# Side-chain replacements in a nanobody against a Chloroflexota response regulatory domain

The site on this response regulatory domain-containing protein from Chloroflexota poses a problem of mixed chemistry. Its helices and loops place nonpolar side chains beside amides and acids, so a binder must cover the greasy surface without depriving polar groups of partners. The binder here is a nanobody (VHH), altered in successive trials and compared each time with the baseline, the best design so far. All structures, and every gain, loss or tie described, are computed rather than measured.

Target sequence: MVAWNSSGANKMQNILVISKDEEMLNVWTTFFREKNYQVICEKNPNEGLQTSRLLTPALIIIDLDLSQSEYLEFCRQIRSTTNGSILVLASKNNESDISNYYQVGADELITKPVNPMAVLIKAITRLARQEWITPRKEVVQVHV

Starting nanobody: EVQLVESGGGLVQAGGSLRLSCVASGITLKGSILAWYRQPPGNERDWVATIYLGATVYADSVKGRFTVSRDNAKNTLYLQMNSLEPEDTATYYCWDFDESIWGQGTLVTVSS

The predicted pose of the binder on its target:
Amino acid sequence: MVAWNSSGANKMQNILVISKDEEMLNVWTTFFREKNYQVICEKNPNEGLQTSRLLTPALIIIDLDLSQSEYLEFCRQIRSTTNGSILVLASKNNESDISNYYQVGADELITKPVNPMAVLIKAITRLARQEWITPRKEVVQVHV
Amino acid sequence: EVQLVESGGGLVQAGGSLRLSCVASGITLKGSILAWYRQPPGNERDWVATIYLGATVYADSVKGRFTVSRDNAKNTLYLQMNSLEPEDTATYYCWDFDESIWGQGTLVTVSS
């Protein structure tokens, strides 16, 4: 991706999805591709963290099957790599569990089992807001 | 007027099968993100399955037993339910993301 800043110039945004759920990934990538975003999929936390550091994605969707303590630590690590939006999918949690995700830097928490559309609605809203404050690239590109 | 009408619910023994239909009128389902939800008695509505273009995804509780599909020529969404269990007892609803509308629901009762 090539970055630029100018009024009216196109830009490319990266979406990172960290999930082992291939069906969910297929729905999300189909949707984002239709909207011309670049989507990078990683299946494990370590590669997801590395990709976040390298690409500083505008949006990160985290859908892993980890213990809550592992999940919170992973979210904290991801938050440290980017100012982008972090959407976390987690099993049903009590009030204090939910608060813990926000304290470690998640922007949205979505309780599983989840309709992938709930995720997509939140993702679109976050991407639209970030587009206004994200530095622009001078290279014209079509989002994938 | 835009409407979604579910049908195909009924009483079935555990281990049995049913196919639910959701017929749309006033809109075209092709290209829409479509879903099935269910509401067990006395509980909140739970997501079951989603289809968008050729992509499908299922809740873990139904994976391998339920299949969602769409017939564009009939403008109809389907849910094939196999190996039904009493826990599948619920009113089943179809949902269209683009119009943000629900059908009226169809009741499925699975007896043990």

Numbering is sequential along each chain and follows no antibody scheme. At the outset, the nanobody meets the target through its three binding loops (CDR1, CDR2 and CDR3) and several framework residues.

## 1. Glutamate in place of Thr56

With glutamate in place of Thr56 in CDR2, the nanobody is less likely to bind, by the model. The threonine only grazes the target's Glu23 and Val27, and the variant has no reliable pose. Repulsion from Glu23 is a plausible, unconfirmed cause. The starting design remains the baseline.

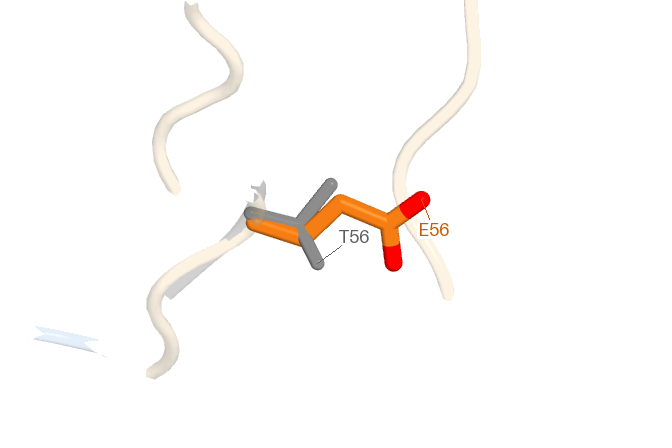
Glutamate in place of Thr56, laid onto the baseline pose, with no target residue near enough to draw; close-ups show old side chains in gray, new ones in orange and target residues in blue. Dashes in these pictures mark polar contacts in a single prediction; the text counts only contacts that most of the models share.

## 2. Glycine in place of Phe97

Glycine in place of Phe97 in CDR3 makes binding far more likely, by the model. The phenyl ring lies against the target's Met117 and Ile121, whereas glycine merely brushes Met117. Lost contact does not itself explain a gain. The ring may crowd this edge of the site, or glycine may allow the loop a more suitable backbone shape. Gly97 enters the baseline.

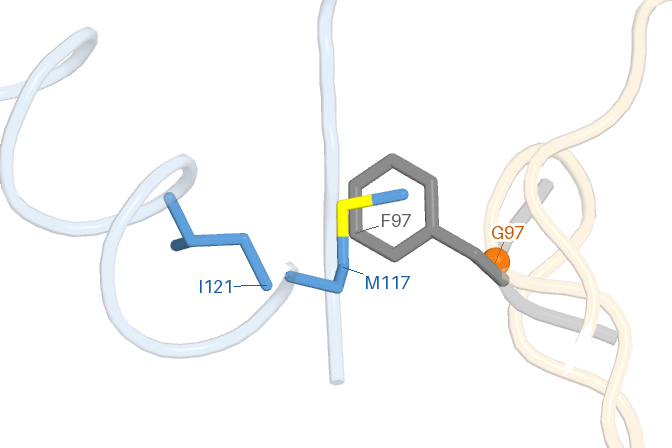
Glycine in place of Phe97, with target residues Met117 and Ile121.

## 3. Isoleucine in place of Tyr52

Isoleucine in place of Tyr52 in CDR2 gives a design that the model finds much less likely to bind. The tyrosine rests on Thr30 and Phe31 of a target helix, and with isoleucine the placement of the nanobody becomes uncertain. A shorter, branched side chain probably cannot reproduce that broad contact. Tyr52 stays.

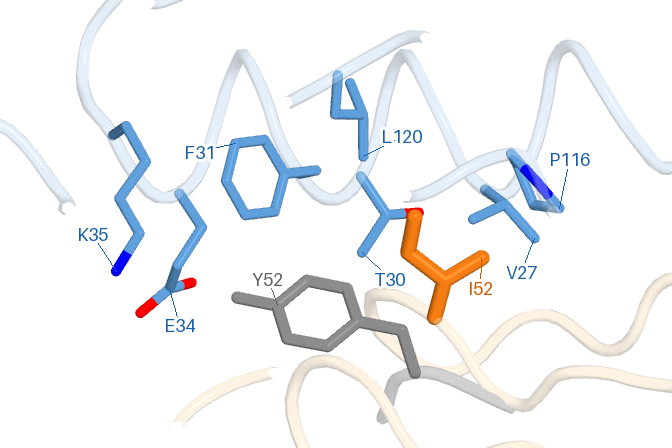
Isoleucine in place of Tyr52, laid onto the baseline pose, with target residues including Thr30, Phe31 and Glu34.

## 4. Tryptophan in place of Thr50, isoleucine in place of Thr56

Tryptophan in place of Thr50 and isoleucine in place of Thr56, both in CDR2, sharply lower the modelled likelihood of binding. Thr50 hydrogen-bonds to the target's Asn115 and touches Pro116, while Thr56 is peripheral. No dependable pose emerges for the variant. A large indole may not fit where threonine's hydroxyl finds its partner, but the two effects cannot be separated. Neither replacement is kept.

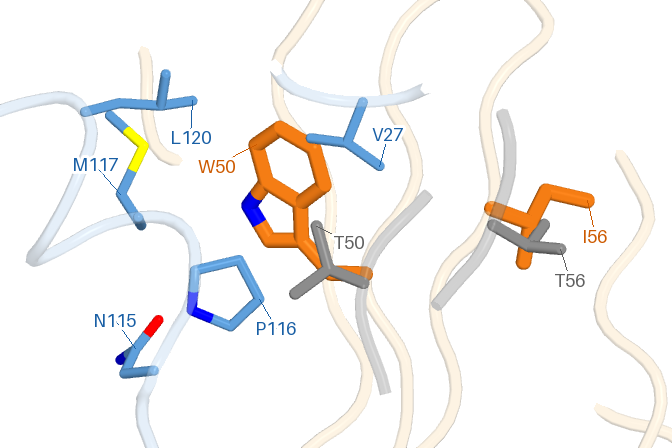
Tryptophan in place of Thr50 and isoleucine in place of Thr56, with target residues including Val27, Asn115 and Pro116.

## 5. Lysine in place of Ala35, isoleucine in place of Gly97

A variant with lysine in place of Ala35 in CDR1 and isoleucine in place of Gly97 in CDR3 is far less likely to bind, by the model. The two small residues make only glancing contact with the target's Asn115 and Met117, respectively, and the variant cannot be placed with confidence. Lysine may bury a charge, and isoleucine may restore crowding at position 97; either could be responsible. The baseline is unchanged.

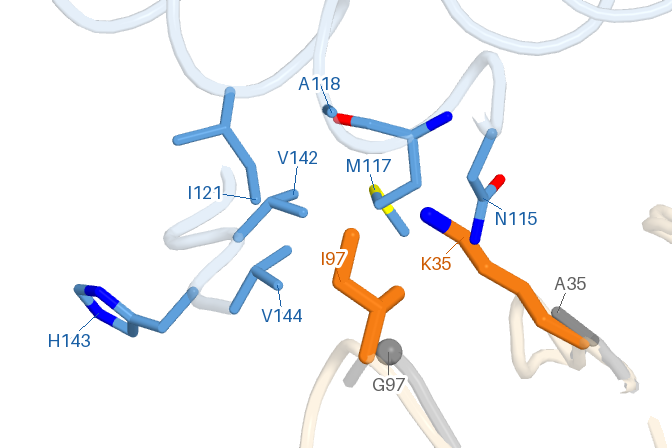
Lysine in place of Ala35 and isoleucine in place of Gly97, laid onto the baseline pose, with target residues including Asn115, Met117 and Ile121.

## 6. Serine in place of Tyr58

With serine in place of Tyr58 in CDR2, the model rates binding as more likely. The tyrosine forms a backbone hydrogen bond with the target's Glu23, whereas serine only skims that residue in this structure. The contacts do not account for the improvement, though they suggest that the ring is dispensable. Ser58 joins Gly97 in the baseline.

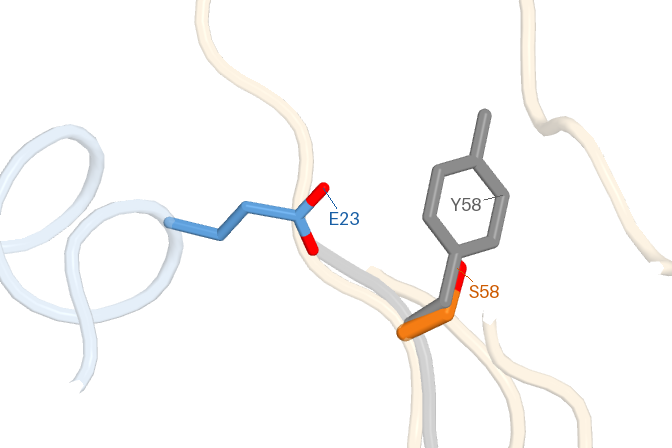
Serine in place of Tyr58, with target residue Glu23.

## 7. Glutamate in place of Ile33, isoleucine in place of Thr50

Combining glutamate in place of Ile33 in CDR1 with isoleucine in place of Thr50 in CDR2 leaves the nanobody much less likely to bind, by the model. Glu33 still lies against the target's Met117, but now brings a charge to a nonpolar neighbor. Ile50 touches Pro116 and Met117 but cannot retain the hydrogen bond to Asn115.

Elsewhere, the nanobody's Tyr37, Val57 and Trp95 lose their packing against Asn115, Pro116 and Met117, respectively, while its Tyr52 gains Met117 and its Leu53 gains Glu34. The pair seems to mismatch polarity in both directions, although neither replacement can be blamed alone. Both are discarded.

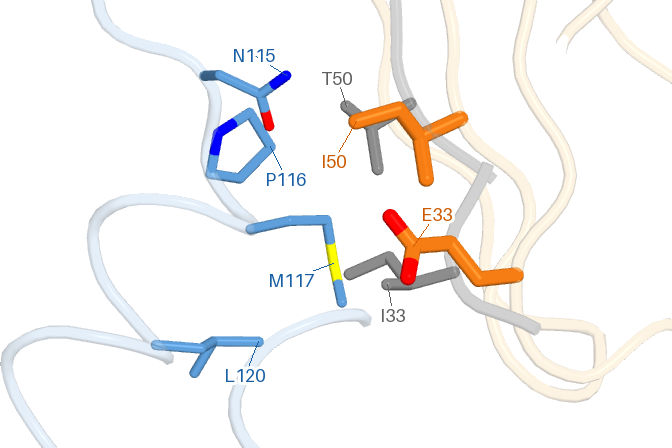
Glutamate in place of Ile33 and isoleucine in place of Thr50, with target residues Asn115, Pro116, Met117 and Leu120.

## 8. Tyrosine in place of Trp95

Tyrosine in place of Trp95 in CDR3 leaves the modelled likelihood of binding about the same. Tryptophan leans on the target's Met117, while the smaller tyrosine makes no lasting contact, and the nanobody's Leu53 picks up the target's Glu34. The tryptophan contact therefore appears to contribute little, or its loss is offset. The baseline retains Trp95.

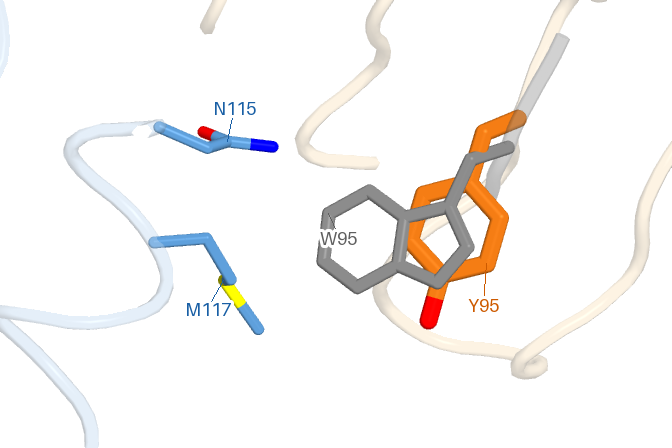
Tyrosine in place of Trp95, with target residues Asn115 and Met117.

## 9. Proline in place of Leu53

Binding becomes far less likely, by the model, with proline in place of Leu53 in CDR2. Leucine sits against the target's Thr30, and the proline variant has no well-defined pose. Proline restricts the backbone and removes its amide hydrogen, so it may distort a loop that supplies much of the interface. Leu53 is retained.

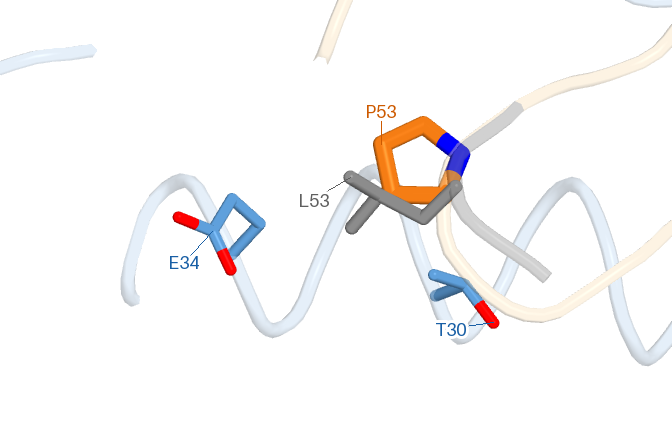
Proline in place of Leu53, laid onto the baseline pose, with target residues Thr30 and Glu34.

## 10. Lysine in place of Val57

Lysine in place of Val57 in CDR2 causes a large fall in the predicted likelihood of binding. Valine nestles among the target's Glu23, Met24, Val27 and Pro116; with lysine, the model settles on no convincing arrangement. Although Glu23 offers an opposite charge, these surroundings are mostly nonpolar and probably suit a compact hydrophobic group. The baseline keeps Val57.

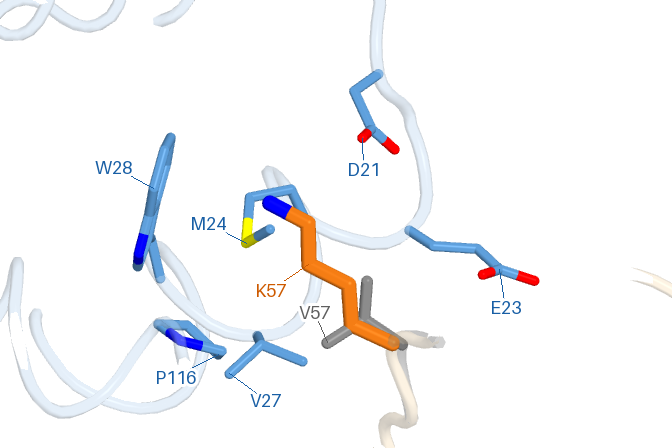
Lysine in place of Val57, laid onto the baseline pose, with target residues including Glu23, Met24, Val27 and Pro116.

## 11. Arginine in place of Ala55

With arginine in place of Ala55 in CDR2, the design is much less likely to bind, by the model. Alanine fits against Asn26 and Val27 on the target helix, and the variant's position is unresolved. So close an approach may leave no room for a long, charged side chain. Arginine is not carried forward.

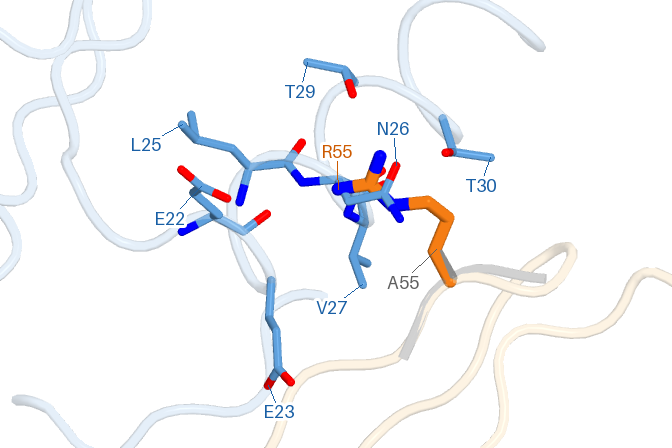
Arginine in place of Ala55, laid onto the baseline pose, with target residues including Glu23, Asn26, Val27 and Thr30.

## 12. Glycine in place of Ala55

Glycine in place of Ala55 makes binding far less likely, by the model. It removes the methyl group that meets the target's Asn26 and Val27, and no trustworthy pose results. Excess bulk thus cannot explain both results at this position. Alanine may fill a shallow space while holding the loop more firmly than glycine, and it stays in the baseline.

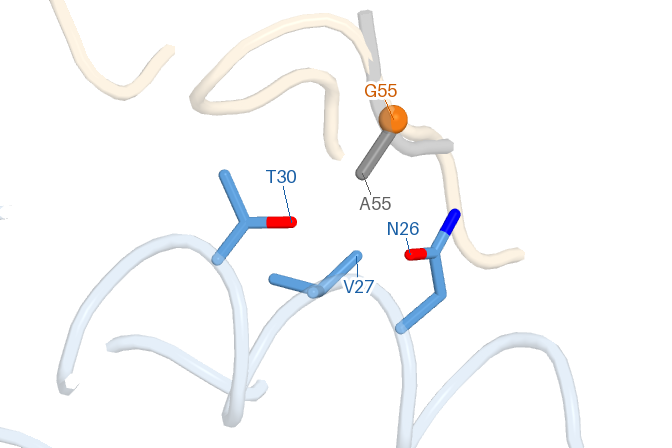
Glycine in place of Ala55, laid onto the baseline pose, with target residues Asn26, Val27 and Thr30.

## 13. Lysine in place of Thr50

The model judges a nanobody with lysine in place of Thr50 much less likely to bind. Threonine's hydrogen bond to the target's Asn115 and its contact with Pro116 give way to an uncertain pose. This single replacement shows that position 50 is sensitive in its own right. Together with the paired tryptophan and isoleucine trials, it suggests a preference for a short, neutral, hydrogen-bonding side chain. Thr50 remains.

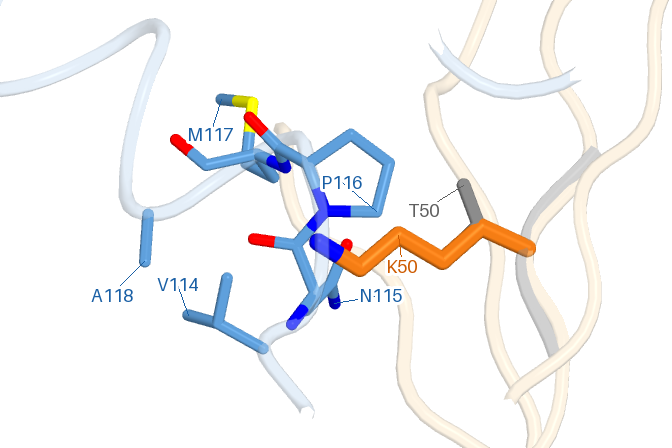
Lysine in place of Thr50, laid onto the baseline pose, with target residues including Asn115, Pro116 and Met117.

## 14. Phenylalanine in place of Ile33, histidine in place of Thr56

Phenylalanine in place of Ile33 in CDR1, together with histidine in place of Thr56 in CDR2, makes the design more likely to bind, by the model. In the baseline, isoleucine rests only on the target's Met117, whereas phenylalanine reaches Val27, Phe31, Met117 and Leu120. Histidine, like threonine, just skirts Glu23 and Val27, and the nanobody's Tyr37 loses its packing against Asn115.

Fuller coverage of the hydrophobic patch is an attractive explanation, but neither replacement is tested alone. Both enter the baseline.

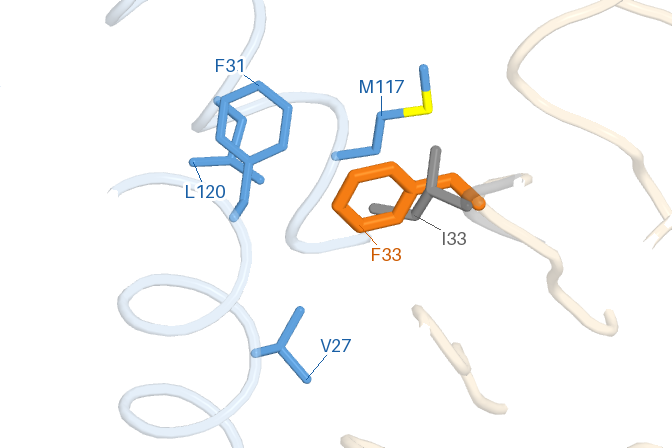
Phenylalanine in place of Ile33, with target residues Val27, Phe31, Met117 and Leu120.

## 15. Tyrosine in place of Phe33

With tyrosine in place of Phe33, binding is less likely, by the model. Tyrosine hydrogen-bonds to the backbone of the target's Met117 and still lies against that residue, but gives up Val27, Phe31 and Leu120. The nanobody also loses Thr50's hydrogen bond to Asn115, Val57's contact with Pro116, and a backbone hydrogen bond to Glu23 that Ser58 makes in the current baseline. Its Tyr52 gains contact with Glu34.

The added hydroxyl appears to draw the ring off the nonpolar patch, at a cost that the new hydrogen bond does not repay. Phe33 stays.

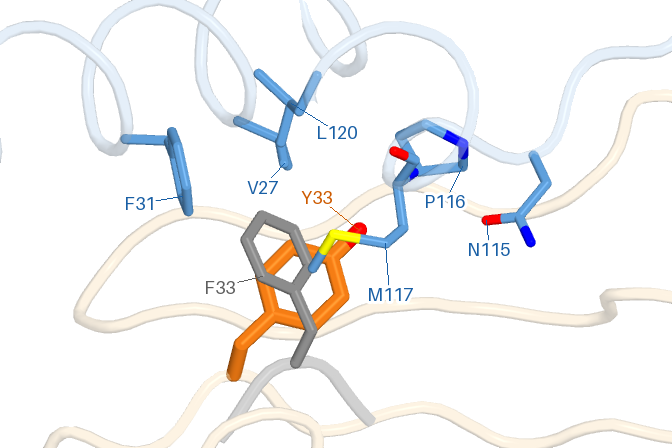
Tyrosine in place of Phe33, with target residues including Val27, Phe31, Met117 and Leu120.

## 16. Tyrosine in place of Phe33, phenylalanine in place of Tyr52

Tyrosine in place of Phe33 and phenylalanine in place of Tyr52 together make binding far less likely, by the model. The baseline rings cover the target's hydrophobic patch and neighboring Thr30, but the variant has no credible pose. The drop is larger than with Tyr33 alone, hinting that Tyr52's hydroxyl matters, at least in this combination. The baseline contacts do not reveal why. Neither replacement is adopted.

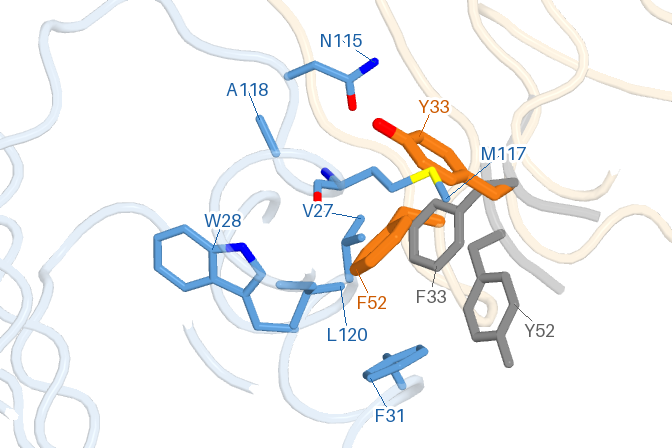
Tyrosine in place of Phe33 and phenylalanine in place of Tyr52, laid onto the baseline pose, with target residues including Val27, Phe31, Met117 and Leu120.

## The resulting design

The best design is that of trial 14, which differs from the start at Phe33, His56, Ser58 and Gly97. By the model, it is far more likely to bind than the starting nanobody, and its interface is predicted with confidence.

Final nanobody: EVQLVESGGGLVQAGGSLRLSCVASGITLKGSFLAWYRQPPGNERDWVATIYLGAHVSADSVKGRFTVSRDNAKNTLYLQMNSLEPEDTATYYCWDGDESIWGQGTLVTVSS

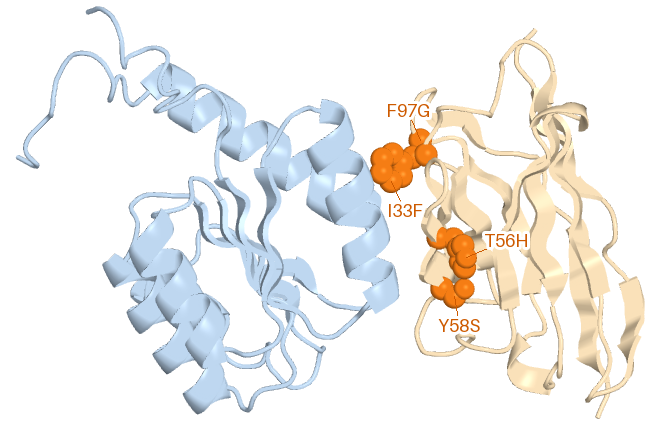
The final complex, with the target in pale blue, the nanobody in pale orange and side chains that differ from the start as orange spheres.

## What this target asks of a binder

The predictions favor a nonpolar ring at binder position 33, covering the target's Val27, Phe31, Met117 and Leu120. In CDR2, they favor threonine at 50 for Asn115, tyrosine at 52 for Thr30 and Phe31, and leucine over proline at 53. They also prefer alanine at 55 against Asn26 and Val27, and a compact hydrophobic residue at 57 between Met24, Val27 and Pro116. Glycine at 97 and serine at 58 fare better than the original aromatics, while position 95 accepts tryptophan or tyrosine.

The framework adds contacts that no trial tests. The nanobody's Trp47 covers the target's Met24 and Val114 to Pro116, its Tyr37 hydrogen-bonds to Asn115, and its Lys63 forms a salt bridge with Glu23. Its Asp60 lies near the target's like-charged Asp21, a possible liability.

The predictions disfavor long cationic side chains at binder positions 50, 55 and 57, despite the target's nearby acids. They also weigh against glycine at 55, glutamate at 56 and a hydroxyl on the ring at 33. Overall, they favor closely fitted, uncharged side chains over the hydrophobic patch, with hydrogen-bond partners retained for the target's Asn115.